Reshaping an antibody against a bacterial 8-oxo-dGTP diphosphatase

The target was a bacterial 8-oxo-dGTP diphosphatase: MIEVAAAIIENAQGQILIAKRKVGKSQAGLWEFPGGKIEAGETAQDCLVRELQEEMNMLIQPGERFGVNEHDYGTVQIRLIAYWATFVSGEMRLVDHDEYAWVERDELNNYIFAPADIKFVEMLV

The starting antibody Fv, numbered sequentially along each chain, was: VH: EVQLVQSGAEVKKPGESLKISCKGSGYDFTYSQIGWVRQMPGKGLEWMGIINIHRGKIRYSPSFQGQVTISADKSITTAYLQWSSLKASDTAMYYCAREIVQVGLAYWGQGTLVTVSS VL: DIVMTQTPLSSPVTLGQPASISCRSSQSLLGPGGRTGLSWLQQRPGQPPRLLIYDASNRFSGVPDRFSGSGAGTDFTLKISRVEAEDVGVYYCMQDVNYPATFGGGTKVEIK

Predicted starting complex, target first:
């Protein structure tokens, strides 16, 4: 079981940040909530702060836990742990994603998400 | 196994109130959306509205806004469709359906026939 | 509201022969994130609707492979490669790109 953190980032307009997985990565071309693998000795929240800085040049403030989803991709099982987060600062620069979007909650269903993320989409729409 | 079981058929008079139910099982009811669909006798399908049970968010078709009330009770895994004052034109089959994100109305209840006549 | 127009209204078909049903939307069903929010439902006589196809071309679980969906933008097709007796019923297209979701008027498939 691999533990992965995800950030549910809401802007002042109530839109949610999502990002498209880079070509050449697993699940390439699918949308996800940004985050990454939790490293040894790291909390999920610390992971999110580190990952968002590394992947998107964003400083975020994690908030309350949003939810957890365990997903079996067949070859790997993941535990995806989601937290609410707010954008603090930074000029968005994508490292491991091809695109990003700020999306109204009503519009999330129009994006094709990685399977592990779909439960969180259901909770948001 | 995913199931949506609706309350039984109703025979009512104009002006009476009615609340019909849709009980879900075999999946996590709290993280789902339940939609309601009307089918008038001999006619097609009409989307009435949907409730996101986790958020409590309800969206109505403009044709049904103010005509019905959609609600849910998480504790008994049940969604509801309610009229305060039935009309003869409300005579129809009413279906509930579970919406799955990126899929649509994937699982359907058996339907509740509502007959409104004097 | 997005208007969904189905043709034909009725499709009598000889057993074992193909059937083809058209659905046209008043605006594109391609979502900003690449999802095409078009599904096909089957309603057998006396039964609730049943999901066949989602996202224009994906068969839902348990649906036989004789059913296939195709199309993009505003024009969509449901095909049954070899009609069986159990395929008698009314077929509806539905969009869920914009609220309110809307259905086509239905196409009755029957054995002649």
């Amino acid at each position: 079981m691999i533990e992965v953190a995800a950030a549910i980032i809401e802007n002042a307009q109530g839109q949610i940040l999502i990002a498209k997985r880079k070509v050449g990565k697993s699940q390439a071309g699918l949308w996800e909530f940004p985050g990454g693998k939790i490293e040894a000795g790291e909390t999920a929240q610390d992971c999110l702060v580190r990952e968002l800085q590394e992947e998107m040049n964003m400083l975020i403030q994690p908030g309350e836990r949003f939810g957890v989803n365990e997903h079996d991709y067949g070859t790997v099982q993941i535990r995806l742990i989601a937290y609410w987060a707010t954008f603090v600062s930074g000029e968005m620069r994508l490292v491991d994603h091809d695109e990003y979007a700020w999306v109204e909650r009503d519009e999330l269903n129009n994006y094709i998400f990685a399977p592990a993320d779909i439960k969180f989409v259901e909770m948001l729409v | 196994e995913v199931q949506l079981v609706q309350s039984g058929a109703e025979v009512k008079k104009p002006g009476e109130s009615l609340k019909i139910s849709c009980k879900g099982s075999g999946y996590d009811f709290t993280y789902s959306q339940i939609g309601w669909v009307r089918q008038m006798p001999g006619k097609g399908l009409e989307w009435m509205g949907i409730i996101n049970i986790h958020r409590g968010k309800i969206r109505y078709s403009p044709s049904f806004q103010g005509q019905v009330t959609i609600s849910a009770d998480k504790s008994i895994t049940t969604a509801y469709l309610q009229w305060s004052s039935l009309k003869a034109s409300d005579t129809a089959m009413y279906y509930c359906a579970r919406e799955i994100v990126q899929v649509g109305l994937a699982y359907w209840g058996q339907g509740t026939l509502v007959t409104v006549s004097s | 509201d997005i208007v969904m127009t189905q043709t034909p209204l009725s499709s009598p078909v000889t057993l074992g022969q193909p059937a083809s049903i058209s659905c046209r939307s008043s605006q594109s069903l391609l979502g900003p994130g690449g999802r095409t929010g078009l599904s096909w439902l089957q309603q057998r006589p006396g039964q609730p609707p049943r999901l066949l196809i989602y996202d224009a071309s994906n068969r839902f679980s348990g649906v036989p492979d004789r059913f296939s969906g195709s199309g993009a933008g505003t024009d969509f097709t449901l095909k049954i490669s070899r009609v069986e007796a159990e395929d008698v019923g009314v077929y509806y297209c539905m969009q869920d790109v914009n609220y309110p979701a809307t259905f086509g008027g239905g196409t009755k498939v029957e054995i002649k």

All structures and binding outcomes described here were computed, and none was measured.

The first trial changed heavy histidine 54 to aspartate. The histidine, in CDR-H2, lay against target Met123. Predicted affinity was severely compromised. The variant could not be placed reliably on the target, but a short, charged side chain was plausibly a poor neighbour for nonpolar methionine.

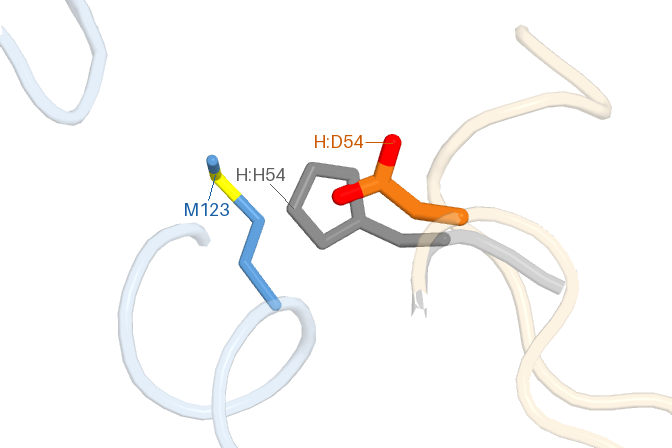
Heavy histidine 54 (gray) to aspartate (orange) is shown with target Met123 (blue), the variant laid onto the parent's pose. The close-ups each come from a single predicted structure, whose polar contacts are dashed; a bond that most other predictions lack is treated as absent in the text.

The second trial changed light glycine 33 to asparagine and light arginine 35 to threonine, both in CDR-L1. Each old residue formed a backbone hydrogen bond with target Asn110. The arginine also bonded to the backbone of target Asn109 and rested against Asn109, Asn110 and Ile112. The variant's modelled grip was far looser than that of the parent sequence. No dependable structure emerged, so the loss could not be traced to a particular contact or to either swap.

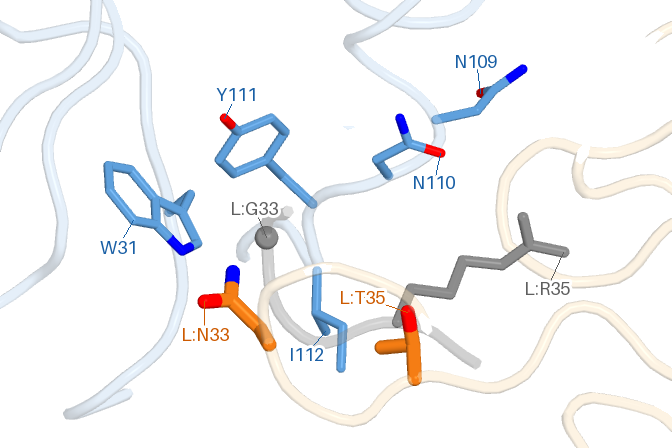
Light glycine 33 to asparagine and arginine 35 to threonine are shown with target Trp31 and Asn109 through Ile112.

The third trial changed heavy glutamine 33 and heavy arginine 55 to tyrosine. The glutamine, in CDR-H1, grazed target Val125. The arginine, in CDR-H2, hydrogen bonded to the backbone of target Leu124 and Val125 and lay against the like-charged target Arg105. For this pair, predicted binding got much worse. The variant's position was uncertain. The arginine's hydrogen bonds may have outweighed any repulsion, though the added bulk at heavy position 33 could also have been responsible.

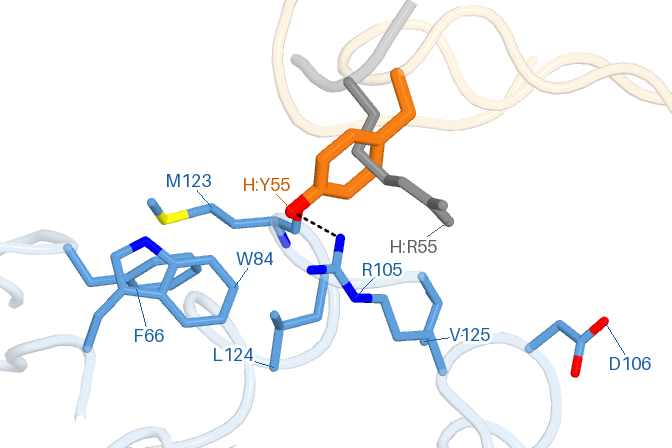
Heavy arginine 55 to tyrosine is shown with target residues including Arg105, Leu124 and Val125.

The fourth trial changed heavy asparagine 52 to threonine and light arginine 35 to glutamine. The asparagine, in CDR-H2, hydrogen bonded to the backbone of target Glu122 and Val125, while the arginine held the target loop at Asn109, Asn110 and Ile112. Together the swaps reduced computed affinity. Heavy Thr52 merely leaned on target Val125, and light Gln35 on target Ile112. The missing hydrogen bonds probably mattered, although each site's share was unknown.

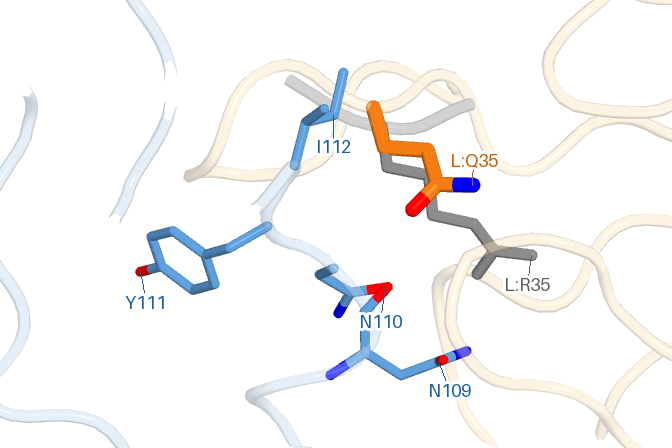
Light arginine 35 to glutamine is shown with target Asn109 through Ile112.

The fifth trial changed heavy histidine 54 to lysine, replacing the ring beside target Met123. The prediction marked this variant as probably a worse binder. The lysine scarcely reached Met123, and a new contact between heavy Asn52 and target Val125 did not compensate. A flexible, charged chain seemed a poor substitute for a flat ring.

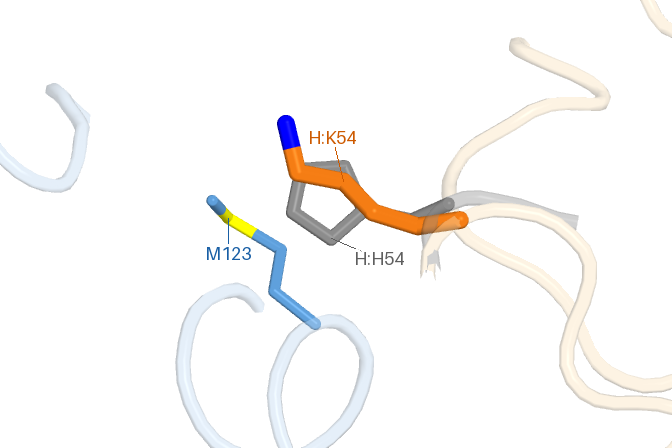
Heavy histidine 54 to lysine is shown with target Met123.

The sixth trial changed heavy histidine 54 to tyrosine, again at the contact with target Met123. The swap improved predicted binding, and this variant replaced the starting design as the parent sequence. Heavy Tyr54 kept the methionine contact, and neighbouring heavy Arg55 settled against target Leu124. Aromatic rings associate favourably with methionine, and the larger ring probably offered a better surface.

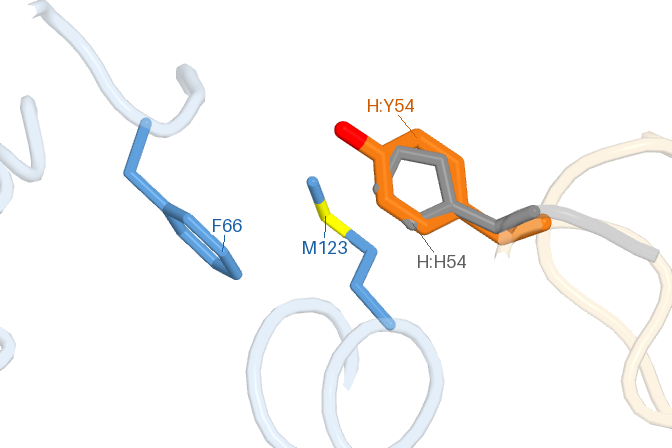
Heavy histidine 54 to tyrosine is shown with target Phe66 and Met123.

The seventh trial changed heavy asparagine 52 to phenylalanine, replacing the amide that bonded to the backbone of target Glu122 and Val125. Modelled affinity was badly compromised. The ring touched Val125 but could not make those bonds. Elsewhere, heavy Val101 lost its backbone hydrogen bond to target Glu122, heavy Arg55 its packing with target Leu124, and heavy Gln102 its contact with target Ile118. The bulky ring seemed to have unsettled the surrounding interface.

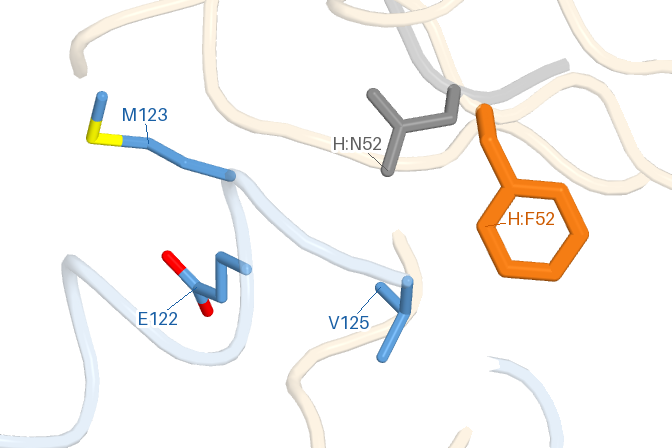
Heavy asparagine 52 to phenylalanine is shown with target Glu122, Met123 and Val125.

The eighth trial changed the same backbone-binding residue, heavy asparagine 52, to lysine. The variant's predicted grip was looser than before. The lysine touched target Val125 and formed a salt bridge with target Asp106, while light Gly33 gained a backbone hydrogen bond to target Trp31. However, the asparagine's bonds disappeared, as did that between heavy Val101 and target Glu122. The new charge pair was apparently worth less than the arrangement it displaced.

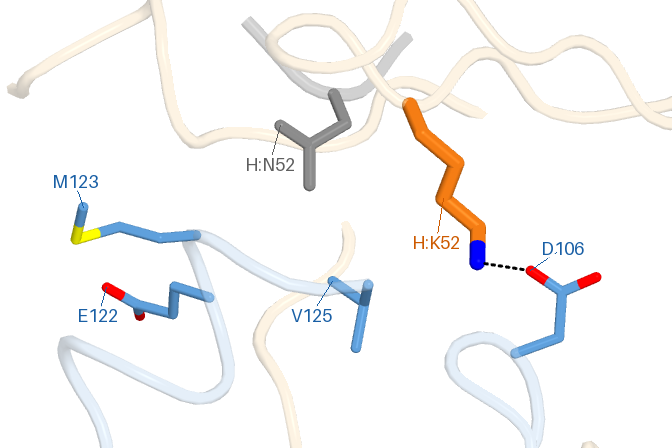
Heavy asparagine 52 to lysine is shown with target Asp106, Glu122, Met123 and Val125.

The ninth trial changed light glycine 34 to alanine in CDR-L1, where the glycine only brushed target Asn110 and Ile112. Here, computed binding stayed about where it was, and the parent sequence was kept. The alanine was just as peripheral, so its methyl group presumably neither filled a gap nor caused a clash.

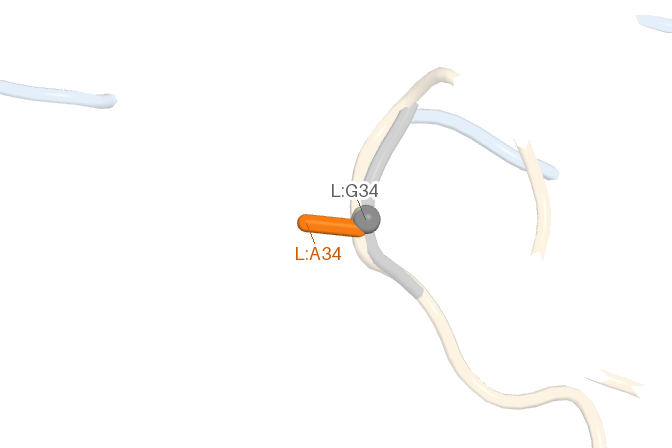
Light glycine 34 to alanine is shown, with no target residue near enough to be drawn.

The tenth trial changed heavy tyrosine 54 to methionine and heavy arginine 59 to isoleucine, both in CDR-H2. The tyrosine lay against target Met123, and the arginine formed a salt bridge with target Asp106. The swaps greatly reduced predicted affinity. Heavy Met54 still met Met123, but heavy Ile59 hardly reached Asp106. Several heavy residues gained contact with target Val125, while heavy Val101 lost its bond to target Glu122. Removing the ring, the salt bridge or both could have explained the decline.

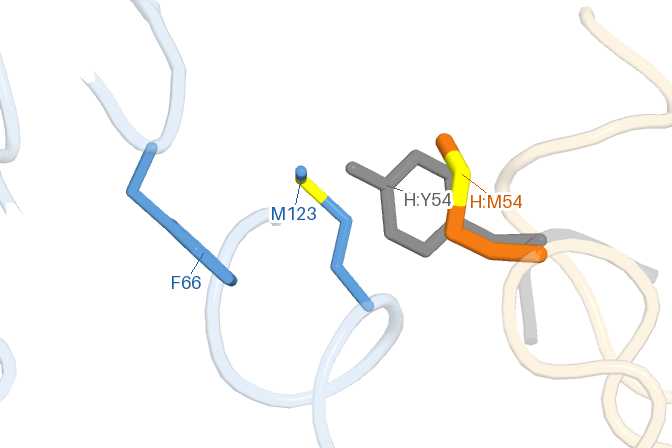
Heavy tyrosine 54 to methionine is shown with target Phe66 and Met123.

The eleventh trial changed heavy glutamine 33 to leucine and light valine 97 to phenylalanine. The glutamine skimmed target Glu122 and Val125, and the valine, in CDR-L3, bonded through its backbone to target Asn110. The pair had essentially no effect on modelled binding and was not carried forward. Heavy Leu33 rested on Val125, and light Phe97 kept the backbone bond while adding close contact with Asn110. Light Pro32 lost its own contact with that residue, so gains and losses may have cancelled.

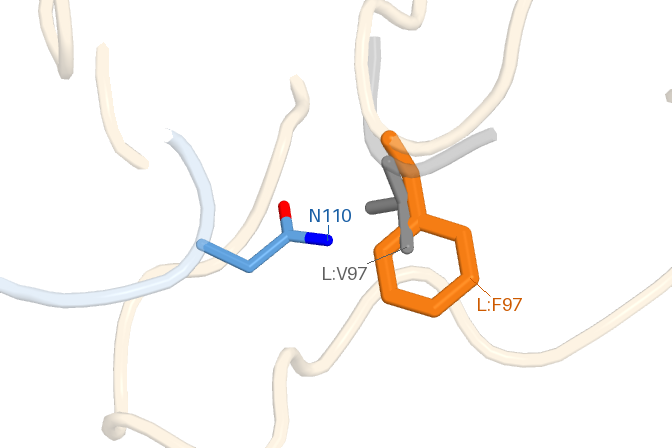
Light valine 97 to phenylalanine is shown with target Asn110.

The twelfth trial changed heavy tyrosine 54, the neighbour of target Met123, to valine. Expected affinity was sharply compromised. The valine still contacted Met123, and heavy Gln33 gained contact with target Val125, so the contacts alone did not explain the result. Alongside the earlier swaps here, it suggested that the site favoured a broad aromatic face over a side chain that was simply nonpolar.

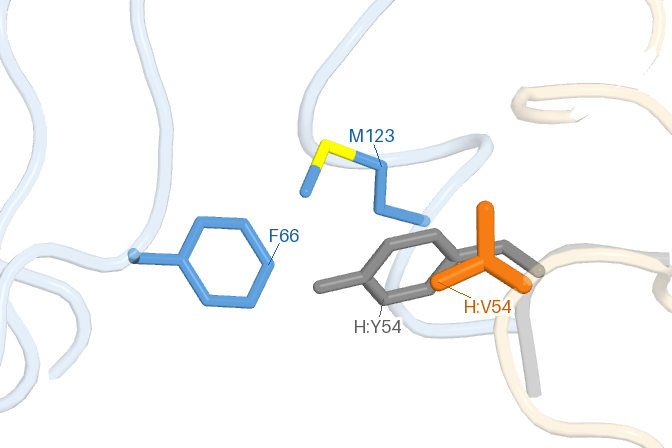
Heavy tyrosine 54 to valine is shown with target Phe66 and Met123.

The thirteenth trial changed heavy asparagine 52 to arginine, again replacing the partner of the target backbone at Glu122 and Val125. The variant's computed hold was looser than that of the parent sequence. The arginine lay against Val125 without the hydrogen bonds. Heavy Val101 lost its bond to target Glu122, and light Arg35 its packing with target Asn109. Asparagine's short amide appeared to supply a geometry that the replacements could not reproduce.

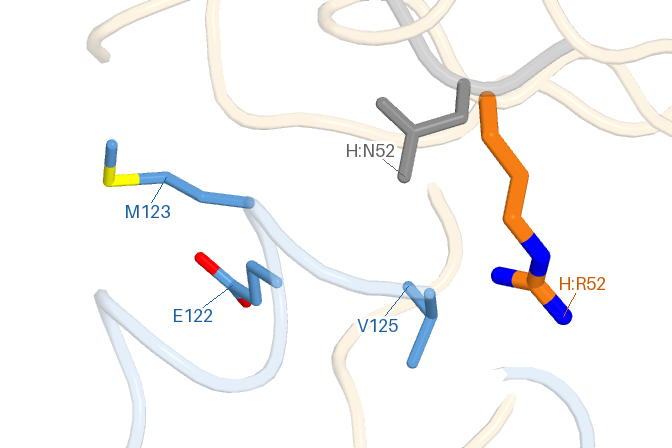
Heavy asparagine 52 to arginine is shown with target Glu122, Met123 and Val125.

The fourteenth trial changed heavy tyrosine 31 to methionine and heavy glutamate 99 to leucine. The tyrosine, in CDR-H1, rested against target Lys119 and Met123, while the glutamate, in CDR-H3, made only glancing contact with target Asn109 and Glu122. With these swaps, predicted binding remained much the same, and the parent sequence stood. Both new residues reproduced the old contacts, and heavy Val101 gained contact with target Ile118. Methionine could apparently provide a similar surface, although opposing effects of the two swaps could not be excluded.

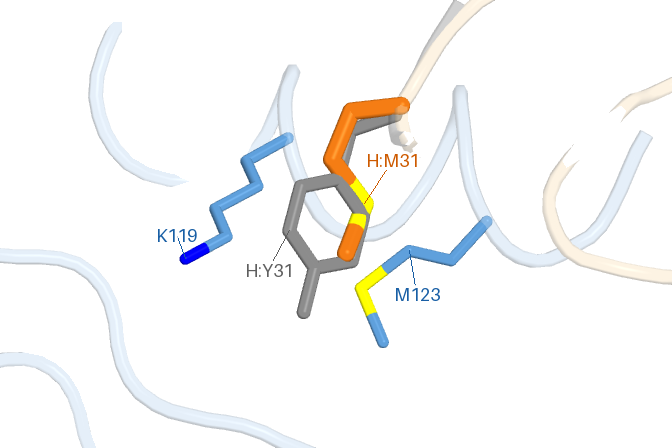
Heavy tyrosine 31 to methionine is shown with target Lys119 and Met123.

The fifteenth trial changed heavy glutamate 99 and light valine 97 to phenylalanine. The glutamate lay at the fringe of target Asn109 and Glu122, and the valine's backbone bonded to target Asn110. The swaps enhanced predicted affinity, and both were kept. Heavy Phe99 pressed against Asn109, while light Phe97 retained its backbone bond and replaced light Pro32 against Asn110. New hydrogen bonds joined heavy Gln33 to target Glu122 and the backbone of light Asp96 to target Asn109. The rings probably filled space around the target loop. Since light Phe97 had brought no net gain alongside heavy Leu33, heavy Phe99 may have mattered, but neither swap was tested alone.

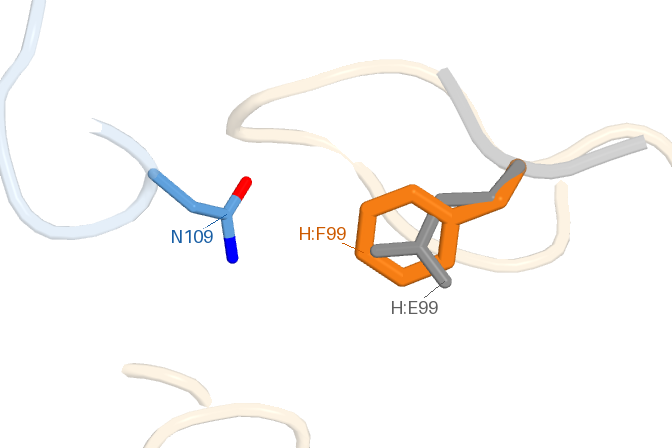
Heavy glutamate 99 to phenylalanine is shown with target Asn109.

The best design carried heavy Tyr54, heavy Phe99 and light Phe97, and was predicted to bind far better than the starting antibody, with a confidently modelled interface. Its sequence was: VH: EVQLVQSGAEVKKPGESLKISCKGSGYDFTYSQIGWVRQMPGKGLEWMGIINIYRGKIRYSPSFQGQVTISADKSITTAYLQWSSLKASDTAMYYCARFIVQVGLAYWGQGTLVTVSS VL: DIVMTQTPLSSPVTLGQPASISCRSSQSLLGPGGRTGLSWLQQRPGQPPRLLIYDASNRFSGVPDRFSGSGAGTDFTLKISRVEAEDVGVYYCMQDFNYPATFGGGTKVEIK

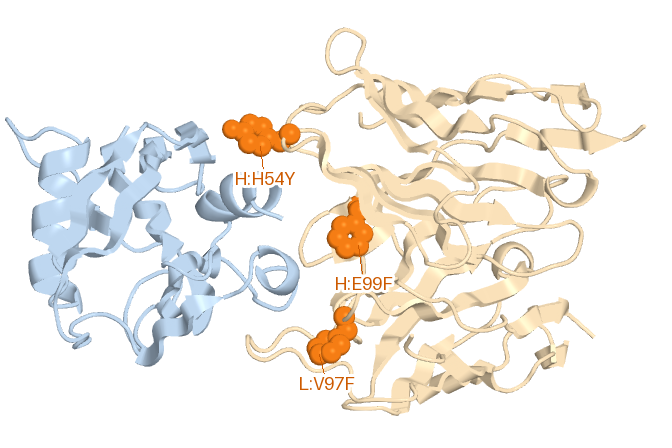
The final complex is shown with the target pale blue, the antibody pale orange and the side chains that differ from the start as orange spheres.

Overall, the predictions favoured a binder that engaged two stretches of the target. At target Glu122 through Val125, they preferred a small amide at heavy position 52 to bond to the backbone and an aromatic ring, best of all tyrosine, at heavy position 54 against Met123. The best design also retained heavy Arg55 for hydrogen bonds to that backbone and heavy Arg59 for its salt bridge with target Asp106.

At the target loop from Asn109 to Phe113, the predictions favoured phenylalanines at heavy position 99 and light position 97 together, alongside hydrogen bonds from light Gly33, light Arg35 and heavy Gln102. The evidence for that glycine and the arginines came only from paired swaps, and heavy Gln102 was never varied. Light position 34 tolerated alanine. The changes to avoid were bulky or charged residues at heavy position 52, nonaromatic residues at heavy position 54, and swaps that gave up hydrogen bonds to the target's backbone, even in exchange for a salt bridge.